Designing a minibinder against invasion protein IalB

The surface this binder covers on its target, invasion protein IalB from Bradyrhizobium, is a patch of largely nonpolar strands bordered by more polar loops. All structures and binding outcomes here are inferred by computation, and none is measured.

Target sequence: MMRENNAGGYMRANQVSVLAMMLFAGTVCAHAKDERQIVGSWIVSNNEDRFGKGGTFVAAVLDQNGGTALAVRCIEKDLSIAVIDSSQDPKPLKVGTAYVVKMRTDKEPIMTTAGKAIGDRLIQFDTQADMVRTIRKGRETAIRLENDNGVSRTLIFPTKGNMKALARVADECNLD

Starting binder, a helical design of 64 residues: MTDFERINRVYVAWMMSPDGNPELLEEFEELLKNAKLSPEQRKVKEEHLKDMKKELKKVKEKKQ

Computed backbone of the complex, before any changes:
């Protein structure tokens, strides 16, 4: 039965039964729990917040070795880039550790920013919108992380599918 | 896609989740049982599993 806004429609008991079945099928945890989607090289997790703060929109791509991820996030309208270390030393990062971050997408100019360990496996960058715009339009992004002792790592991220994968981040964080 | 990449995608999804997501932990643990990993890769992923379990325990202790 088509649900209508007709003045003649009194959709009480029958609609309640249909809604209960739809709630069971449509709302039971399977949707409300982190729906992951694969878009090209990216893992995308988009969580709406219909009641106010702007939701959580994340796309992450593994580096060439499959052990570290570059994440681009729009969390409650706050844009950030982070690295998730999924393969390296079993010991957690020391929260507060500072990094110099150099980013190069394709042959574009090198961009430099600061990063900080903000979790056991998470390094967040001081993020400018142009960094994300650059990642989004390129085919490959290199990230070099250097700590205060001069120890550095270089990570290479192929970004196939970036336009689609980052569409919700771009929309929700107003990158255009 | 290699088993290492597959399990790493689940780990990354778990890291992207705010509450330690026990469903992703279960998926990660199941994948780890059968994954074709080098000894070095397996050691690292087993340590990551321990970290994930520790984080879930912390989350449960904070919920009333």
């Amino acid at each position: 039965m088509m649900r209508e806004n007709n003045a003649g429609g009194y959709m009480r008991a029958n609609q309640v039964s249909v809604l209960a079945m739809m709630l069971f099928a449509g709302t039971v945890c399977a949707h409300a729990k982190d729906e992951r989607q694969i878009v090209g090289s990216w893992i995308v997790s988009n969580n709406e917040d219909r009641f106010g703060k702007g939701g959580t929109f994340v796309a992450a791509v593994l580096d060439q070795n499959g052990g570290t991820a570059l994440a681009v996030r729009c969390i409650e309208k706050d844009l950030s880039i982070a690295v998730i270390d999924s393969s390296q030393d079993p010991k957690p990062l020391k929260v507060g550790t500072a990094y110099v971050v150099k980013m190069r997408t394709d042959k574009e100019p090198i961009m430099t920013t600061a990063g900080k360990a903000i979790g056991d496996r998470l390094i967040q960058f001081d993020t400018q919108a142009d960094m994300v715009r650059t990642i989004r339009k390129g085919r490959e992004t290199a990230i070099r992380l250097e700590n205060d002792n001069g120890v550095s790592r270089t990570l290479i991220f192929p970004t196939k599918g970036n336009m689609k994968a980052l569409a919700r981040v771009a929309d929700e964080c107003n990158l255009d | 896609m290699t088993d290492f990449e597959r399990i790493n995608r689940v780990y990354v999804a778990w890291m992207m989740s705010p509450d330690g997501n026990p469903e992703l932990l279960e998926e990660f643990e199941e994948l780890l049982k059968n994954a074709k990993l080098s000894p070095e890769q397996r050691k690292v992923k087993e340590e990551h599993l321990k970290d994930m379990k520790k984080e879930l325990k912390k989350v449960k202790e904070k919920k009333q």

At the outset, the binder's first helix lies across target Ile43, Leu62 and Ile84, its second reaches target Arg36, and its third meets the target loop around Ser86. Each trial edits the running best and is compared with it.

Q: Is predicted binding to the target diminished in the N8H+A13G+K45E variant?

A: Yes, greatly. In the starting binder, Asn8 and Ala13 of the first helix meet target Gly66 and Arg36, respectively, and Lys45 of the third hydrogen-bonds to the backbone of target Ser86. The variant cannot be placed reliably on the target. Lost hydrogen bonds or a helix loosened by glycine could be responsible.

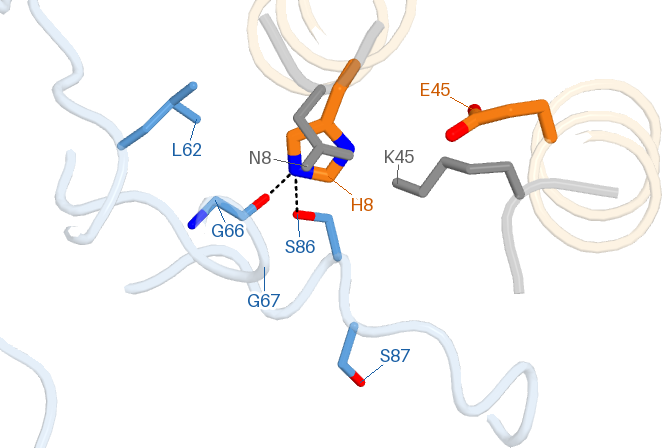
N8H and K45E near target Gly66 and Ser86, with old side chains gray, new ones orange and target residues blue. These views use one predicted model apiece and draw its polar contacts as dashes; a bond that most other predictions lack is treated as absent in the text.

Q: Evaluate H48F: is it predicted to be a better binder, worse or equivalent?

A: Better, and the edit is kept. His48, in the binder's third helix, rests against target Ser86. Phenylalanine keeps that contact and adds target Arg121, which binder Tyr11 also reaches as the binder resettles. A nonpolar aromatic ring probably suits the arginine's long side chain better than histidine does.

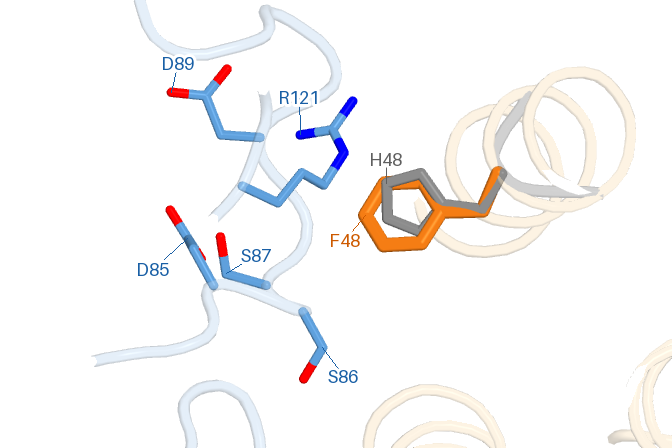
H48F with target Asp85, Ser86 and Arg121, the old binder overlaid on the new pose.

Q: Is the D19E+V44A variant expected to bind more tightly than the running best?

A: Yes, more tightly, so both edits carry forward. Binder loop residue Asp19 only grazes target His31, and glutamate finds no lasting partner. In the third helix, Ala44 touches target Gln88 and Pro90 just as valine does. Alanine favors helices, but the contacts neither explain the gain nor single out an edit.

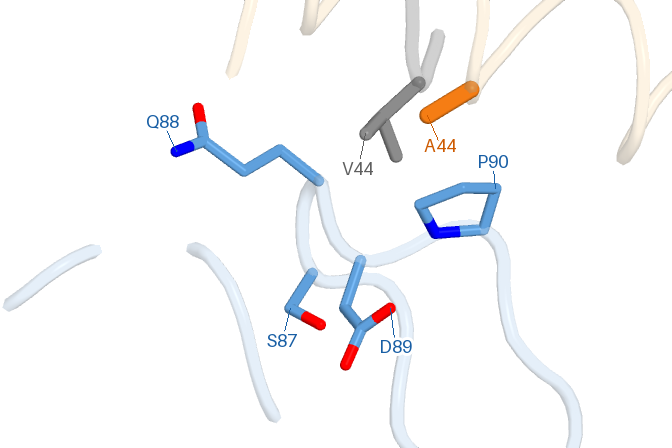
V44A beside target Gln88 and Pro90.

Q: Does E23T+E27L diminish predicted binding?

A: Yes, severely, and no dependable bound arrangement emerges. Both positions lie in the binder's second helix. Glu23 has no regular partner on the target, whereas Glu27 forms a salt bridge with target Arg36. Leucine cannot pair with that charge, a likely cause, although the threonine may contribute.

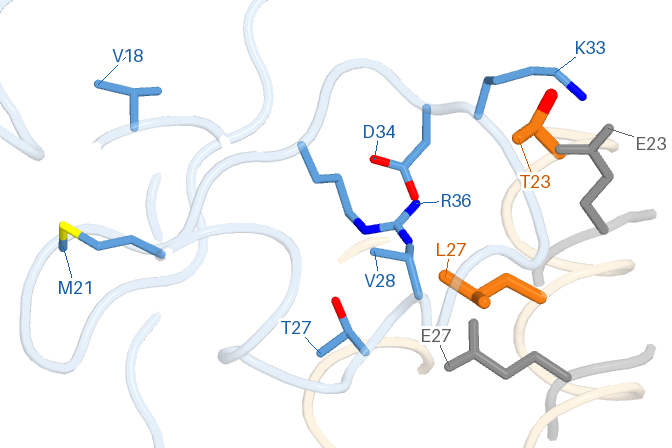
E23T and E27L with target Lys33, Asp34 and Arg36.

Q: How does F4L+E40D+A44R rate in the predictions: better, worse or equivalent?

A: Much worse. Phe4, early in the binder's first helix, lies against target Gly67, Ser87 and Gln88, while leucine merely brushes Gln88. In the third helix, Asp40 loses glutamate's faint touch on target Gln88, and Arg44 keeps Gln88 but gives up Pro90. The binder moves and its Asn8 no longer nestles against target Ser86, so the cost may be shared.

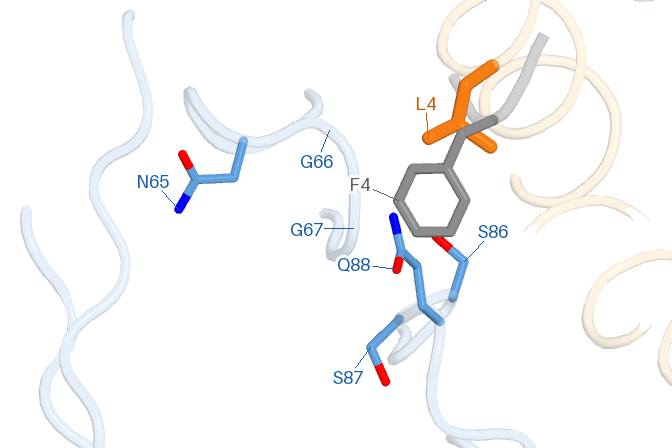
F4L near target Gly67, Ser87 and Gln88.

Q: Is R9F+Y11W predicted to grip the target more tightly than the running best?

A: No, far less tightly. In the binder's first helix, Phe9 keeps arginine's contacts with target Ile43 and Leu62, but Trp11 retains only Ser86 of tyrosine's partners, losing Ile84 and Arg121. Binder Val12 and Met16 also leave target Ile43, and binder Ala13 leaves target Arg36. The new rings may lever the helix out of its seat.

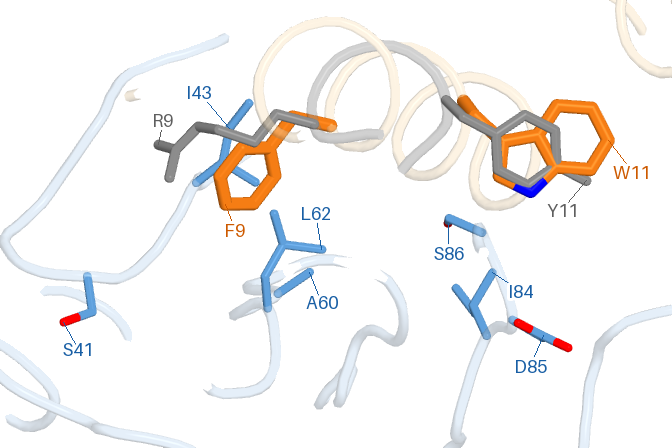
R9F and Y11W with target Ile43, Leu62, Ile84 and Ser86.

Q: Is modelled binding diminished in the E47Q variant?

A: Yes, diminished. Neither glutamate nor glutamine at this position in the binder's third helix holds a consistent target contact, so the cause is unclear. The binder does move: its Phe48 gains target Gln88, but its Phe4 loses target Gly67 and its Tyr11 loses target Ile84 and Arg121. Removing the charge may act indirectly.

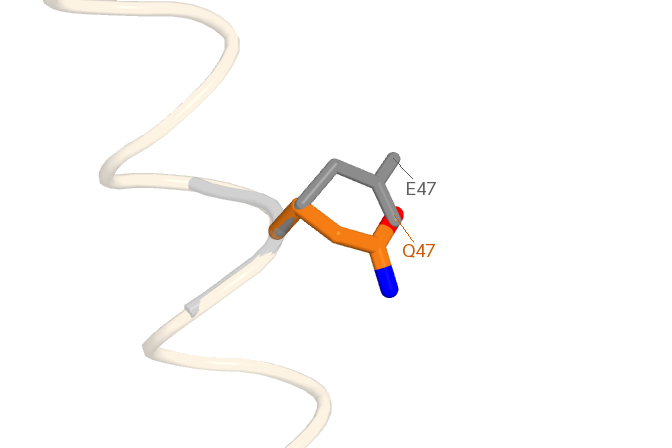
E47Q, with the old binder overlaid on the new pose and no target residue near enough to draw.

Q: Evaluate F4H: better, worse or equivalent in predicted binding?

A: Far worse. Phenylalanine's contacts with target Gly67, Ser87 and Gln88 give way to glancing ones with Gly66 and Gln88. The binder repositions, separating its Tyr11 from target Ile84 and its Ala44 from target Pro90. Histidine is aromatic too, but perhaps too small and polar to cover these loops.

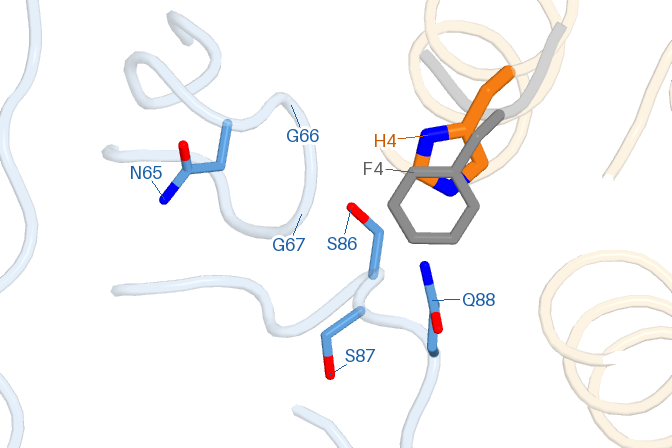
F4H among target Gly66, Gly67, Ser87 and Gln88.

Q: Should F4L+N8F bind more tightly than the running best, according to the predictions?

A: No, much less tightly. Binder Leu4 falls out of contact. Binder Asn8 hydrogen-bonds to the backbones of target Gly66 and Ser86; phenylalanine instead spreads across target Leu62, Ala69, Ile84 and nearby loop residues. The displaced binder gains contacts through Met15 and Phe48 but loses others through Tyr11 and Ala44. The added nonpolar contact apparently cannot repay these losses.

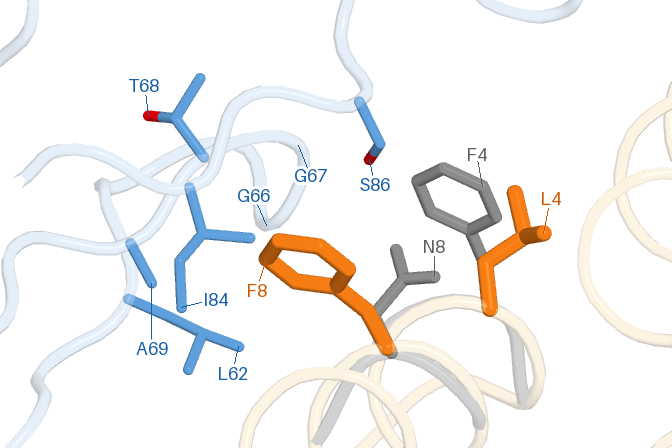
N8F and F4L with target Leu62, Gly66, Ala69 and Ile84, the old binder overlaid on the new pose.

Q: Does N8M diminish the computed binding?

A: Yes, sharply, leaving the binder's placement uncertain. Methionine lacks the amide with which binder Asn8 bonds to the backbones of target Gly66 and Ser86. This single edit suggests that those hydrogen bonds anchor the first helix, consistent with the earlier variants carrying histidine or phenylalanine here.

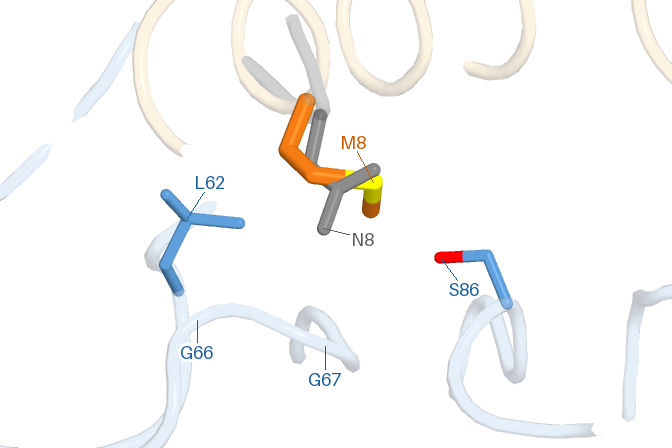
N8M near target Gly66 and Ser86.

Q: Is F4I+N8A+F48L a better, worse or equivalent binder in the predictions?

A: Worse by a wide margin. Binder Ile4 loses phenylalanine's hold on the target loops, and Ala8 trades asparagine's hydrogen bonds for contact with target Leu62. Binder Leu48 still meets target Ser86 and Arg121, and binder Asp51 gains a salt bridge to Arg121 in the altered arrangement. The first-helix losses are the likelier cause, though no edit is isolated.

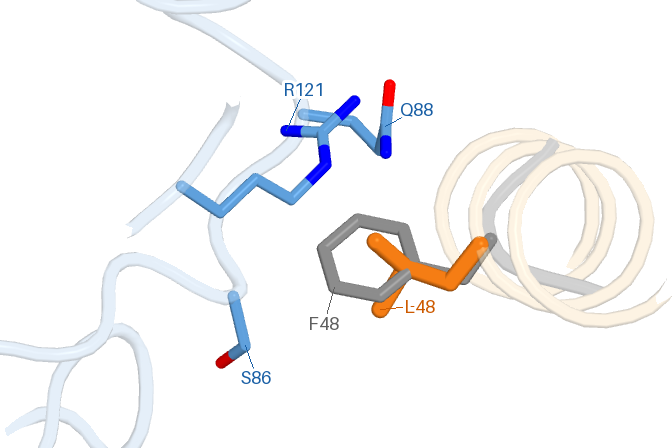
F48L with target Ser86 and Arg121, the old binder overlaid on the new pose.

Q: Is S17L+E40K+V59A expected to bind more tightly than the running best?

A: Yes, more tightly, and all three edits are adopted. In the binder loop after the first helix, Ser17 has no persistent partner; leucine lies against target Lys33 and Asp34, and its backbone hydrogen-bonds to target Arg3. In the third helix, Lys40 firms up glutamate's marginal contact with target Gln88, while position 59 stays out of contact. As the binder adjusts, its Asn8 and Lys45 gain hydrogen bonds to target Ser86. A broader footprint plausibly helps, but the credit cannot be divided.

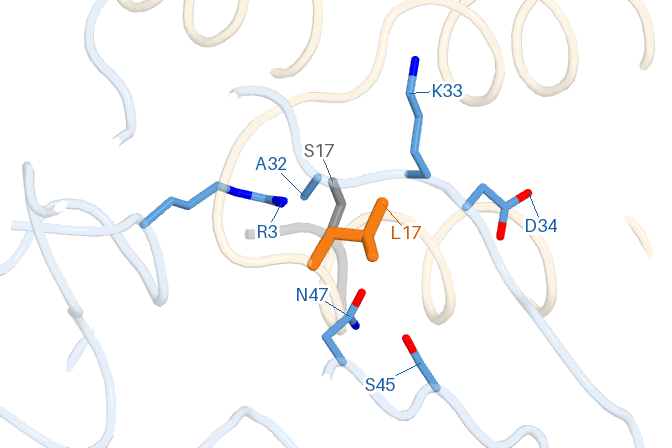
S17L with target Arg3, Lys33 and Asp34, the old binder overlaid on the new pose.

Q: Is predicted binding diminished by F4L alone?

A: Yes, diminished. Binder Phe4 now covers target Gly66, Gly67 and Ser87, and leucine holds none of them. Binder Asn8 also loses its hydrogen bonds to target Ser86, and binder Lys40 parts from target Gln88. Taken with the histidine and isoleucine variants, this suggests a need for a broad, flat, nonpolar ring against the exposed loop backbone.

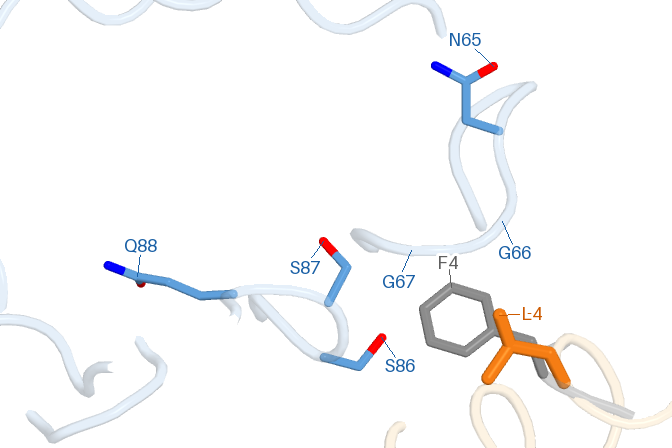
F4L beside target Gly66, Gly67 and Ser87.

Q: Evaluate E26A: does it come out better, worse or equivalent in modelled binding?

A: About equivalent, so the running best stands. Neither glutamate nor alanine at this position in the binder's second helix engages the target consistently, which probably explains why the charge is dispensable.

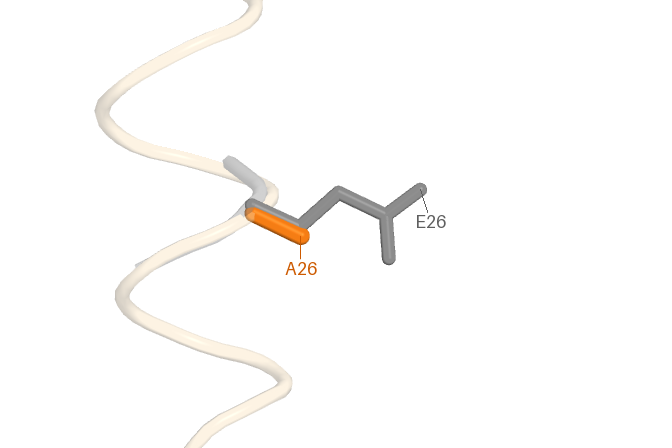
E26A, with no target residue close enough to show.

Q: Does the G20S+E27D variant bind more tightly than the running best in the predictions?

A: No, less tightly. Binder loop residue Gly20 skims target Arg3, and serine loses that touch. Binder Glu27 forms its salt bridge with target Arg36 despite the like charge of target Asp34 nearby, whereas aspartate hardly reaches Arg36. Binder Phe4 also loses target Gly66. Reach seems to matter as well as charge, although replacing a flexible loop glycine could also hurt.

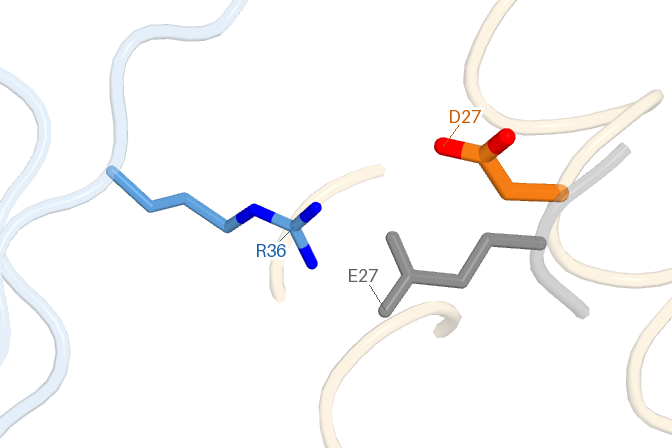
E27D and target Arg36.

Q: Is computed binding diminished in the P18Y+K43R+F48H variant?

A: Yes, greatly. Tyr18 in the binder's loop loses proline's contact with target Ala32, and Arg43 in the third helix loses lysine's slight contact with target Pro90. Binder His48 keeps target Ser86 but drops phenylalanine's Asp85 and Arg121. The first helix slides, with binder Met16 exchanging target Ile43 for Arg73 and Ile84. The result fits the earlier benefit of H48F, though the other edits may add to the loss.

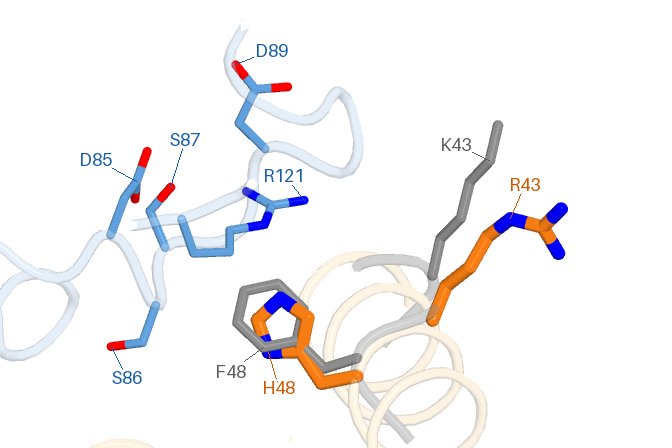
F48H and K43R with target Asp85, Ser86 and Arg121, the old binder overlaid on the new pose.

The best design overall carries S17L+D19E+E40K+V44A+H48F+V59A. Its interface is modelled with confidence, and it is predicted to bind far better than the starting design.

Final sequence: MTDFERINRVYVAWMMLPEGNPELLEEFEELLKNAKLSPKQRKAKEEFLKDMKKELKKAKEKKQ

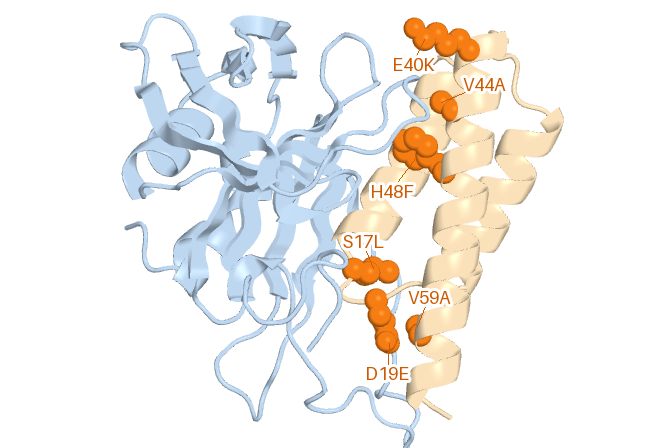
The final complex, with the target pale blue, the binder pale orange and side chains that differ from the start as orange spheres.

For this target, the predictions favor a first helix held in place by phenylalanine at binder position 4, against target Gly66, Gly67 and Ser87, and asparagine at position 8, hydrogen-bonding to target Gly66 and Ser86. Binder Arg9, Tyr11, Val12, Met15 and Met16 supply hydrocarbon surface over the strands around target Ile43 and Ile84, though none is tested alone.

In the third helix, they favor phenylalanine over histidine at binder position 48, against target Arg121, along with glutamate at 47 and Lys45 bonded to target Ser86. Edits made in groups lend more tentative support to a glutamate at 27 that reaches target Arg36, leucine at 17, lysine at 40 and a small alanine at 44.

The changes to avoid are smaller or more polar side chains at binder position 4, nonpolar replacements for Asn8, new bulky rings at 9 and 11 together, and probably shortening or neutralizing Glu27. Extra nonpolar contact is not predicted to help when it comes at the expense of these anchors.